# Substitutions in an antibody Fv against chorismate mutase

The target is chorismate mutase from Paracholeplasma, and its residues appear without a prefix: MNKLEQARIIIDDVDQQIAELFKKRMHAVMDVLSHKIENHLPVLDSIREAQMIEKNLSRFNDDSLKAYYESFLKSILDISKAYQEDHYE

The starting Fv has heavy (H:) and light (L:) chains, each numbered sequentially: VH: QVQLQESGPGLVKPSETLSVTCTVSGGSISDGHRHLGWIRQPPGKGLEWIGSIYFGGIIVYNPSLKSRVTISVDTSKNQFSLKLSSVTAADTAVYYCARSGHYRKYVNGGLRSTKQYHWGQGTLVTVSS VL: DIQMTQSPSTLSASVGDSVTITCRASQSVYDYLAWYQQKPGKAPKLLIYKASTLYSGVPSRFSGSGSGTEFTLTISSLQPDDFATYYCQQNYRGIKTFGQGTKLEIK

Structure prediction before any mutation:
């Protein structure tokens, strides 16, 4: 098996784990949305978003990947907001 | 193709309860991912939102009507209903139901949002002795 | 409660004109604003949502702009089909409020 095939096996395994964690995260987002609706709260929470990014970046121990990870975090936040806005309007 | 149709009594006496039912075809009301709502319009006047059913079945009412309004769902008939108690002539209006939602699809390397929004034809309810 | 005020209440124009309708909120609704068109005896139709996003099937001569407390609907090159009543509606934090409407009449 060549290096490309070995790498793809690892990626496929990791992608399955990411899928399960994504579902778990989105389930928590659904609970957040229900709370916002019940309490007439807005979807937008820029303070919480900044705190989430800061927390995750401060514990990320790979300077060469840090900028890519920040982009990933921002994408996850955008997906979460899009879901909440779609279901709250 | 989603369609909504209101069904109401036509005439209601003052102090009684007004009841309107919306029947949805071409889509489920129980998936929890669509908004269902009631809007009314007195003859010759503007639109007034009455209340909506949001994600998870959570109902939000117009604060000015909240003490008199109840919205309910009958999933077995694919219907949702409005009840407005203690009516007066001011409650004479065309009553509309509406359904909205977003569909997200990954197309051409991006996440595309398509909003869908459907209104019923409306039903006139007159409050008169 | 968030109050929505439209201006003008009535607008007269000719086919081919461009018109602007304004909607003002009593407090910020960010970009949670929609525009509807209604013809007599018919249900309202969605034109624009999220302040500036054109609803599917709506002609590109309709456009929306604004955020916060001030919003505009612009109709360029008016067609006969565009003479109707227009409503703005805010949907900030789950409570919806309509403006009082703007009637666009043929001159």
């Amino acid at each position: 098996m060549n290096k490309l095939e070995q790498a793809r096996i690892i990626i496929d395994d990791v992608d399955q784990q990411i899928a399960e964690l994504f579902k778990k995260r989105m389930h928590a987002v659904m609970d957040v949305l229900s709370h916002k609706i019940e309490n007439h709260l807005p979807v937008l929470d820029s303070i919480r978003e900044a705190q989430m990014i800061e927390k995750n970046l401060s514990r990320f121990n790979d300077d060469s990947l840090k900028a890519y990870y920040e982009s990933f975090l921002k994408s996850i936040l955008d997906i979460s907001k899009a879901y909440q806005e779609d279901h709250y309007e | 193709q989603v369609q909504l149709q209101e069904s109401g009594p036509g005439l209601v006496k003052p102090s009684e309860t007004l009841s309107v039912t919306c029947t949805v075809s071409g889509g489920s009301i129980s998936d929890g991912h669509r908004h269902l709502g009631w809007i009314r319009q007195p003859p010759g006047k503007g639109l007034e939102w009455i209340g909506s059913i949001y994600f998870g079945g959570i109902i939000v009412y117009n604060p000015s009507l909240k003490s008199r309004v109840t919205i309910s769902v009958d999933t077995s008939k694919n219907q949702f209903s409005l009840k407005l108690s203690s009516v007066t002539a001011a409650d004479t209006a065309v009553y509309y139901c509406a359904r909205s939602g977003h569909y997200r699809k990954y197309v051409n390397g991006g996440l595309r949002s398509t909003k869908q929004y459907h209104w019923g034809q409306g039903t006139l309810v007159t409050v008169s002795s | 409660d968030i109050q929505m005020t439209q201006s003008p209440s009535t607008l007269s124009a000719s086919v081919g004109d461009s018109v602007t309708i304004t909607c003002r909120a009593s407090q910020s609704v960010y970009d949670y604003l929609a525009w509807y068109q209604q013809k007599p005896g018919k249900a309202p139709k969605l034109l624009i949502y999220k302040a500036s996003t054109l609803y599917s099937g709506v002609p590109s001569r309709f456009s929306g702009s604004g955020s916060g407390t001030e919003f505009t609907l612009t109709i360029s090159s008016l067609q006969p089909d565009d003479f109707a009543t227009y409503y703005c509606q805010q949907n900030y934090r789950g409570i919806k409020t309509f403006g009082q409407g703007t009637k666009l009449e043929i001159k």

Nothing here was measured: every structure and every effect on binding is a computed prediction.

## L:K50T and L:N91R

L:K50 in CDR-L2 forms a salt bridge with E85, while L:N91 in CDR-L3 grazes E89. Replacing them with threonine and arginine is predicted to impair binding. The mutant cannot be placed reliably on the target, so its contacts are unknown. Losing the charge pair is one plausible cause.

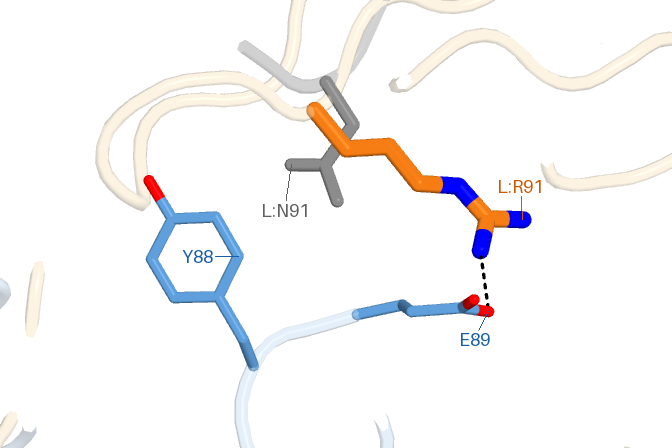
L:N91R near Y88 and E89, with the old side chain in gray, the new one in orange and target residues in blue. Throughout, dashed lines are the polar contacts of just the one model drawn; the discussion ignores those that don't recur across predictions.

## H:S113P, L:Y32D and L:Y92R

H:S113 in CDR-H3 brushes D86, L:Y32 in CDR-L1 lies against E85 and hydrogen-bonds to it, and L:Y92 in CDR-L3 rests on P42. This mutant is expected to be a much weaker binder. Its position on the target is uncertain, but aspartate beside E85 could bring charge repulsion, and proline could distort CDR-H3.

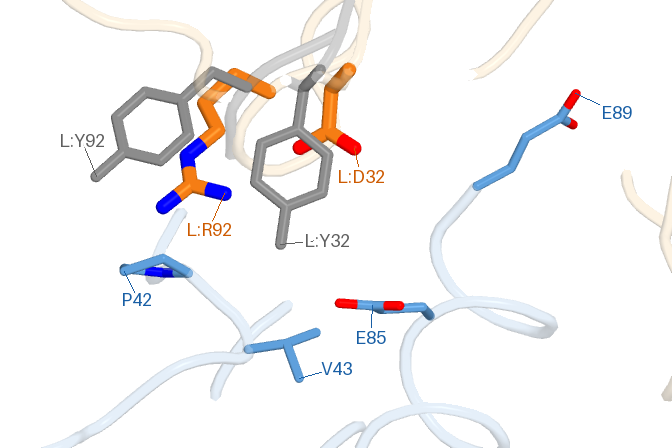
L:Y32D and L:Y92R with P42, V43, E85 and E89.

## H:H33N, H:K115H and L:Y92F

H:H33 in CDR-H1 leans on H87 and hydrogen-bonds to it. H:K115 in CDR-H3 just reaches E89, and L:Y92 covers P42. Together, these substitutions are predicted to be harmful. Again no dependable arrangement emerges, leaving the cause open.

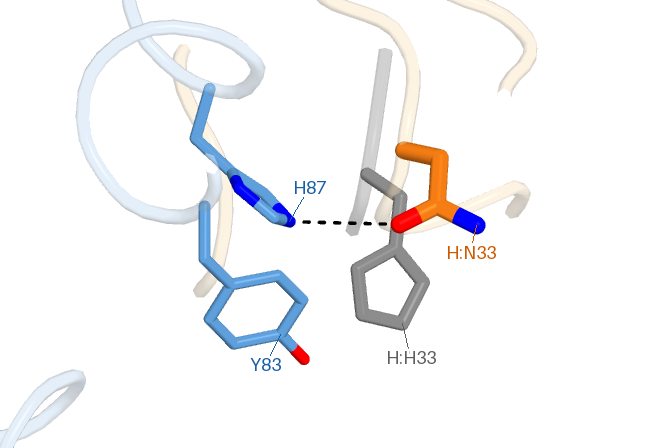
H:H33N beside Y83 and H87.

## L:N91S and L:G94S

Both positions lie in CDR-L3, where L:N91 skims E89 and L:G94 skims Y88. The pair of serines is predicted to improve binding, and this mutant becomes the current lead.

L:S91 remains at the fringe, but L:S94 nestles against I37 and Y88. It hydrogen-bonds to H40 and the I37 backbone, and its own backbone bonds to Y88. A small polar side chain seems well suited to this spot where a target helix turns into a loop, though neither serine is tested alone.

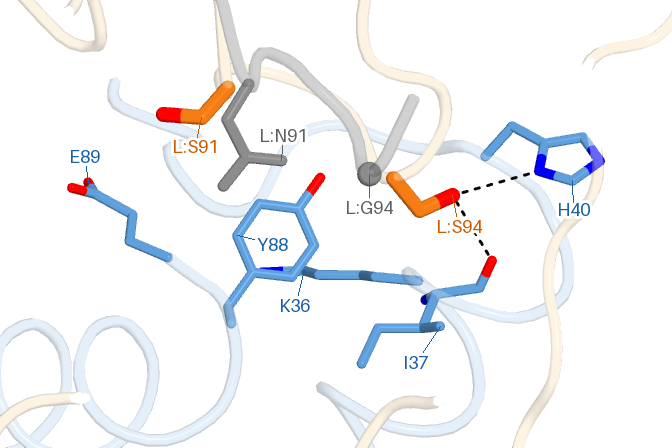
L:G94S and L:N91S among K36, I37, H40, Y88 and E89.

## H:V60L and H:R104K

In the current lead, H:V60 in CDR-H2 touches H40. H:R104 in CDR-H3 lies along A82 and D86 and forms salt bridges with E85 and D86. These conservative substitutions are expected to reduce affinity.

The leucine adds contact with I37, but the lysine has no lasting hold on the target, and a new bridge from H:K115 to E89 does not compensate. Arginine's longer reach and broad guanidinium group probably suit these acids better.

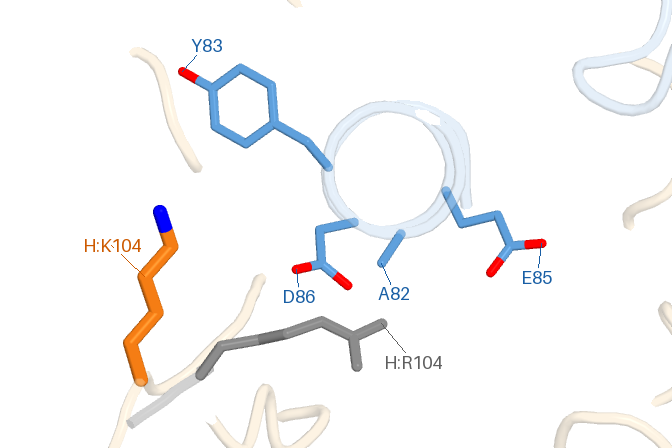
H:R104K with A82, Y83, E85 and D86.

## H:H33S and H:G56R

H:H33 now only brushes D86 and H87, and H:G56 in CDR-H2 makes no persistent contact. With serine and arginine in their places, the mutant is expected to be a stronger binder and takes over as the current lead.

The serine stays peripheral. H:R56 lies against M30, forms a salt bridge with D31 and hydrogen-bonds to S34. It is the likelier contributor, since its greasy stem and charged tip match this mixed helical surface.

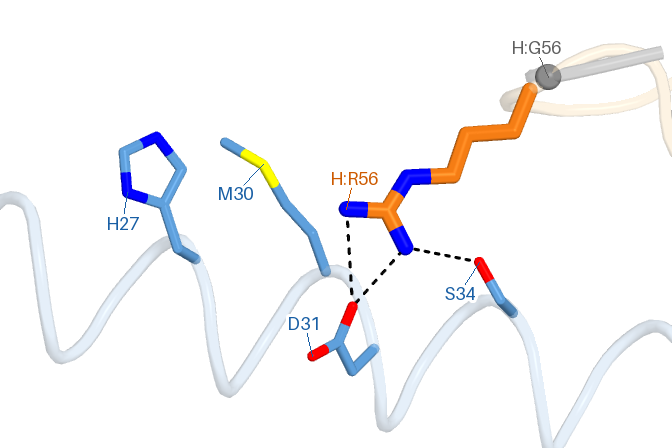
H:G56R facing H27, M30, D31 and S34.

## H:I58D and H:G101S

H:I58 in CDR-H2 sits across S34, I37 and E38, while H:G101 in CDR-H3 hardly meets E89. The model predicts that these substitutions impair binding.

The aspartate gains a hydrogen bond to S34, but gives up the I37 contact and puts negative charge close to E38, a likely source of repulsion. H:S101 finds no regular partner.

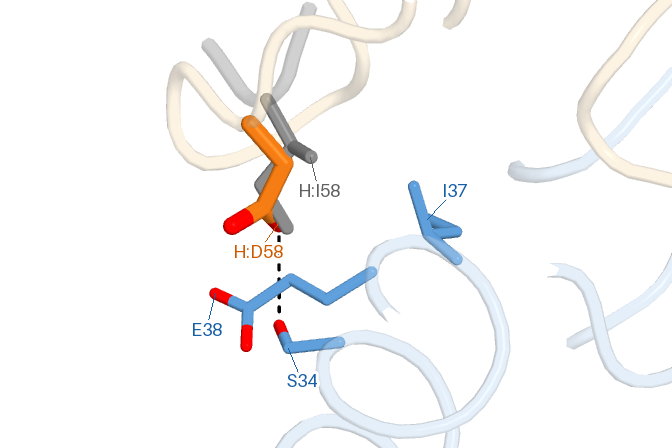
H:I58D next to S34, I37 and E38.

## L:Y32W and L:Y92R

L:Y32 contacts V43, L44 and E85, with a hydrogen bond to E85. L:Y92 rests on P42 and pairs backbone to backbone with V43. A weaker binder is expected from this combination.

Tryptophan touches V43, E85 and Y88, but loses L44 and the hydrogen bond. Arginine keeps P42 without the backbone pairing. Either set of losses could matter.

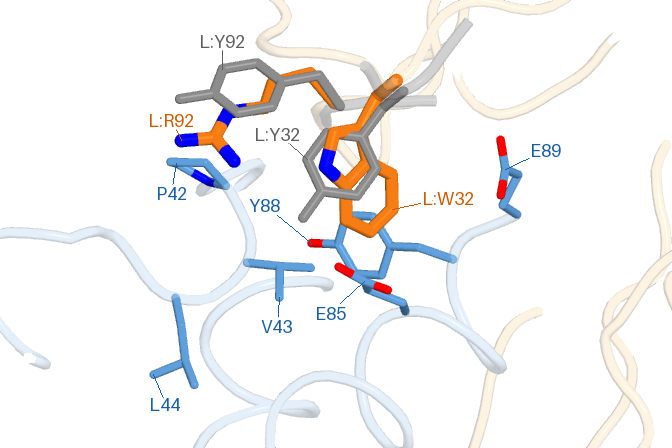
L:Y32W and L:Y92R with P42, V43, L44, E85, Y88 and E89.

## H:S100G and L:S91R

H:S100 in CDR-H3 hydrogen-bonds to the backbone of E89, and L:S91 touches the same residue. Changing both is predicted to be harmless but no help, so the current lead stays.

Glycine lets go of the target, while L:R91 forms a salt bridge with E89 and bonds to the Y88 backbone. The light chain also loses its hold on V43, so gains and losses may cancel. Arginine can evidently fit here, which casts more suspicion on L:K50T in the first mutant.

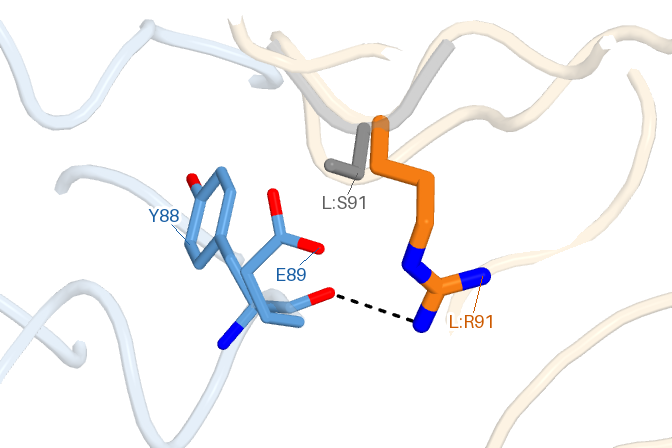
L:S91R beside Y88 and E89.

## H:H35I, H:S113R and L:K96R

H:H35 in CDR-H1 touches E89 and hydrogen-bonds to the H87 backbone. H:S113 has no stable contact, and L:K96 in CDR-L3 bonds to the Y88 backbone. This trio is expected to enhance affinity, and all three substitutions carry forward in the current lead.

H:I35 trades the hydrogen bond for close contact with H87, Y88 and E89. H:R113 adds a salt bridge to D86, and L:R96 preserves the lysine's bond. A snugger fit against the target's C-terminal residues and extra positive charge near D86 could both contribute.

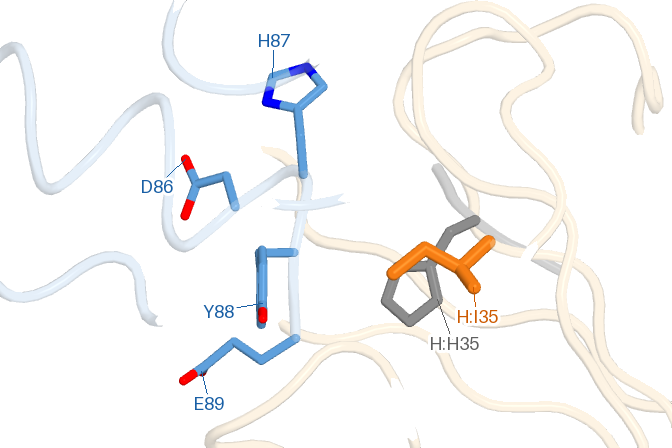
H:H35I with D86, H87, Y88 and E89.

## H:F55Y and L:S91T

H:F55 in CDR-H2 fits against M30, L33, Y83 and H87, whereas L:S91 only grazes Y88 and E89. Adding a hydroxyl to one and a methyl to the other is predicted to be harmful.

Threonine behaves much like serine, but tyrosine loses L33 and Y83, and neighboring H:R56 slips off M30. This largely hydrophobic patch probably accommodates a polar ring tip poorly.

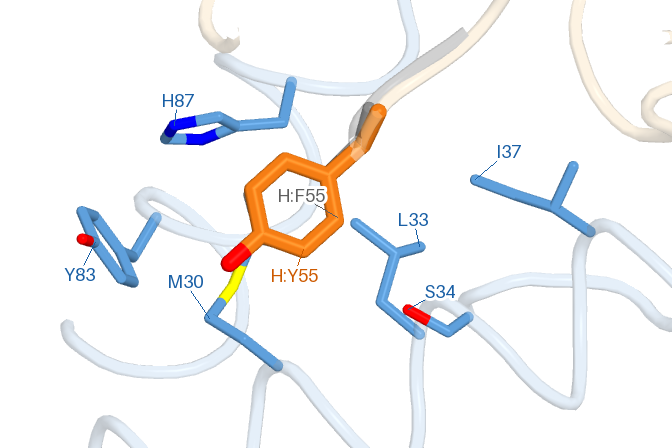
H:F55Y among M30, L33, S34, I37, Y83 and H87.

## H:H102Y and H:Q116F

In CDR-H3, H:H102 lies against D86 and H:Q116 makes no sustained contact. Predicted affinity hardly moves, and neither substitution is kept. Tyrosine retains D86 and adds a hydrogen bond to E89, while phenylalanine stays unengaged.

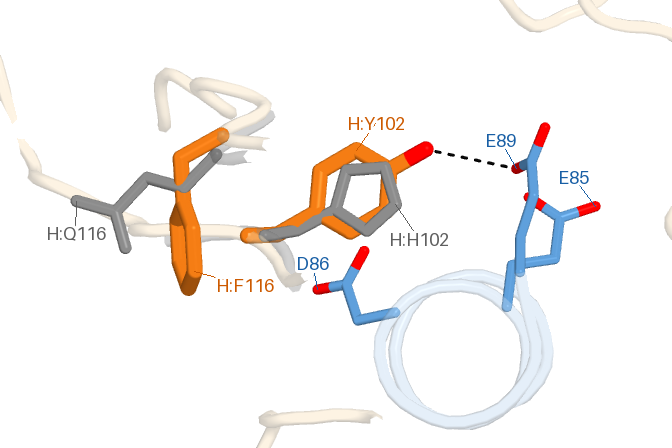
H:H102Y and H:Q116F with E85, D86 and E89.

## H:H102Y and L:Y30D

Here the replacement of H:H102, at D86, accompanies that of L:Y30, a CDR-L1 residue resting on L44. The mutant is expected to bind about as well as the current lead. H:Y102 again bonds to E89, while the shorter aspartate nearly loses L44. Either both effects are small or they offset each other.

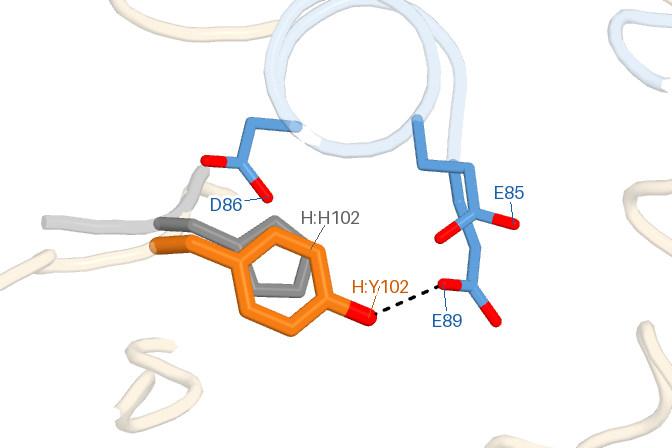
H:H102Y near E85, D86 and E89.

## H:G101T and H:H102Y

H:G101 has no consistent partner, and its neighbor H:H102 contacts D86. These substitutions are predicted to leave binding essentially unchanged. Threonine does not engage, the tyrosine's bond to E89 returns, and H:I35 loses touch with E89. The extra bond may simply replace one that E89 would make with water.

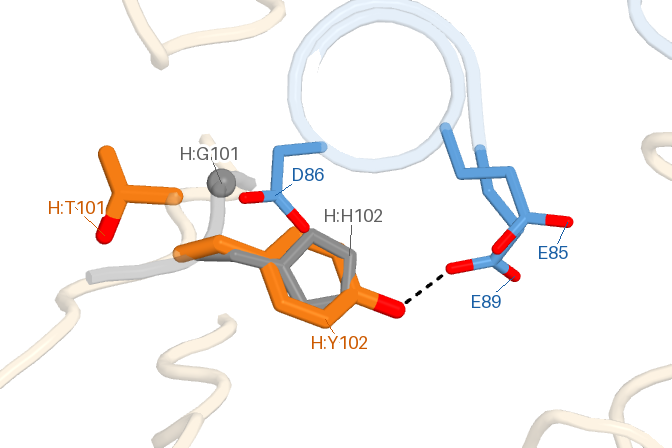
H:H102Y and H:G101T with E85, D86 and E89.

## H:H102Y, L:Y30D and L:R93I

Besides H:H102 at D86 and L:Y30 at L44, this mutant changes L:R93 in CDR-L3, which touches P42 and bonds to the H40 backbone. The combination is predicted to be harmless, though no improvement, and is not kept.

The first two substitutions behave as before, and isoleucine settles against H40 and L41. Since the mutant without L:R93I fares similarly, this position seems to accept nonpolar contact in place of a hydrogen bond.

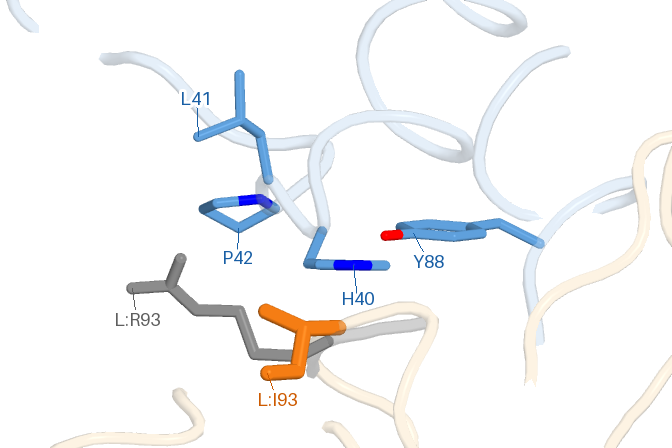
L:R93I alongside H40, L41, P42 and Y88.

## H:F55H and H:I58M

H:F55 spans M30, L33, Y83 and H87, and H:I58 covers S34, I37 and E38. Replacing both is expected to reduce affinity sharply.

Methionine keeps the isoleucine's partners. Histidine stays with M30 and L33 and bonds to S34, but abandons Y83 and H87. As with tyrosine, a more polar ring appears less able to bridge the two helical stretches, although methionine may share the blame.

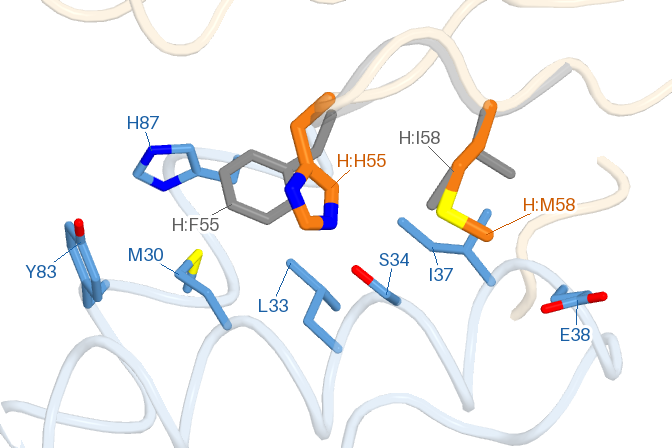
H:F55H and H:I58M with M30, L33, S34, I37, E38, Y83 and H87.

## L:Y32F and L:I95S

L:Y32 now contacts L44, E85 and E89 and still hydrogen-bonds to E85, while L:I95 in CDR-L3 leans on H40. This mutant is expected to be a weaker binder.

Phenylalanine keeps L44 and E85 but loses E89 and the hydrogen bond, and serine scarcely reaches H40. The cost could come from either site.

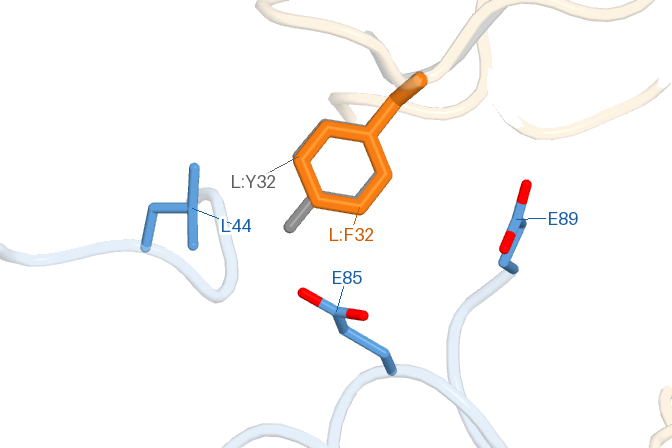
L:Y32F beside L44, E85 and E89.

## H:I58T, L:Y30S and L:Y32V

H:I58 lies across S34, I37 and E38, L:Y30 touches L44, and L:Y32 engages L44, E85 and E89. Shrinking all three is predicted to have little effect on binding, and the current lead stands.

Threonine keeps only I37, valine keeps only E89, and serine disengages. New links to E89, a salt bridge from L:K50 and a backbone-directed hydrogen bond from L:S91, may compensate. The L:Y32 hydrogen bond therefore looks dispensable in some settings.

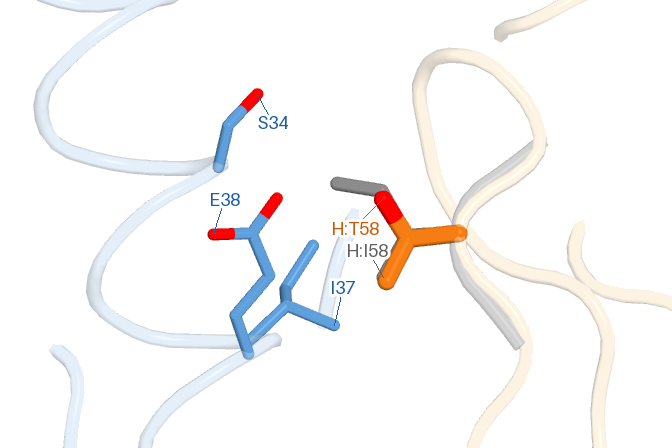
H:I58T with S34, I37 and E38.

## The final design

The best design carries H:H33S, H:H35I, H:G56R, H:S113R, L:N91S, L:G94S and L:K96R. It has a confidently modeled interface and is expected to be a much stronger binder than the starting Fv.

Its sequence is: VH: QVQLQESGPGLVKPSETLSVTCTVSGGSISDGSRILGWIRQPPGKGLEWIGSIYFRGIIVYNPSLKSRVTISVDTSKNQFSLKLSSVTAADTAVYYCARSGHYRKYVNGGLRRTKQYHWGQGTLVTVSS VL: DIQMTQSPSTLSASVGDSVTITCRASQSVYDYLAWYQQKPGKAPKLLIYKASTLYSGVPSRFSGSGSGTEFTLTISSLQPDDFATYYCQQSYRSIRTFGQGTKLEIK

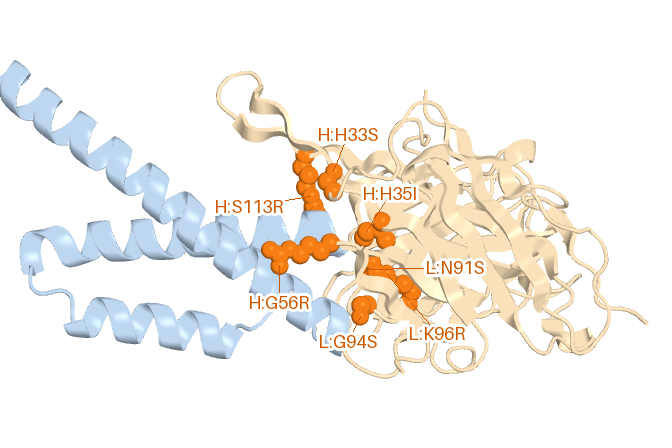
The final complex, with the target in pale blue, the binder in pale orange and side chains that differ from the start as orange spheres.

## What this target wants from a binder

Because the substitutions came in groups, these preferences are inferences. On the helical surface, the predictions favor phenylalanine at H:55 against M30, L33, Y83 and H87, arginine at H:56 for D31 and S34, and a branched, uncharged residue at H:58 over I37.

At the acidic C-terminal end, they favor positive charge: arginines at H:104 and H:113 for D86, and lysine at L:50 for E85. Isoleucine at H:35 fits against H87 and Y88, and a basic residue at L:96 reaches the Y88 backbone.

Around I37 and the adjoining loop, they favor a small hydrogen-bonding serine at L:94, hydrophobic cover for H40 from L:95, and tyrosine at L:92 over P42. Tyrosine is the safest choice at L:32, though a mutant with valine holds level. H:102, L:30 and L:93 appear tolerant.

The predictions argue against more polar rings at H:55, lysine at H:104, and aspartate facing E38 or E85. They also suggest that an added hydrogen bond is worth little when it costs an existing close fit.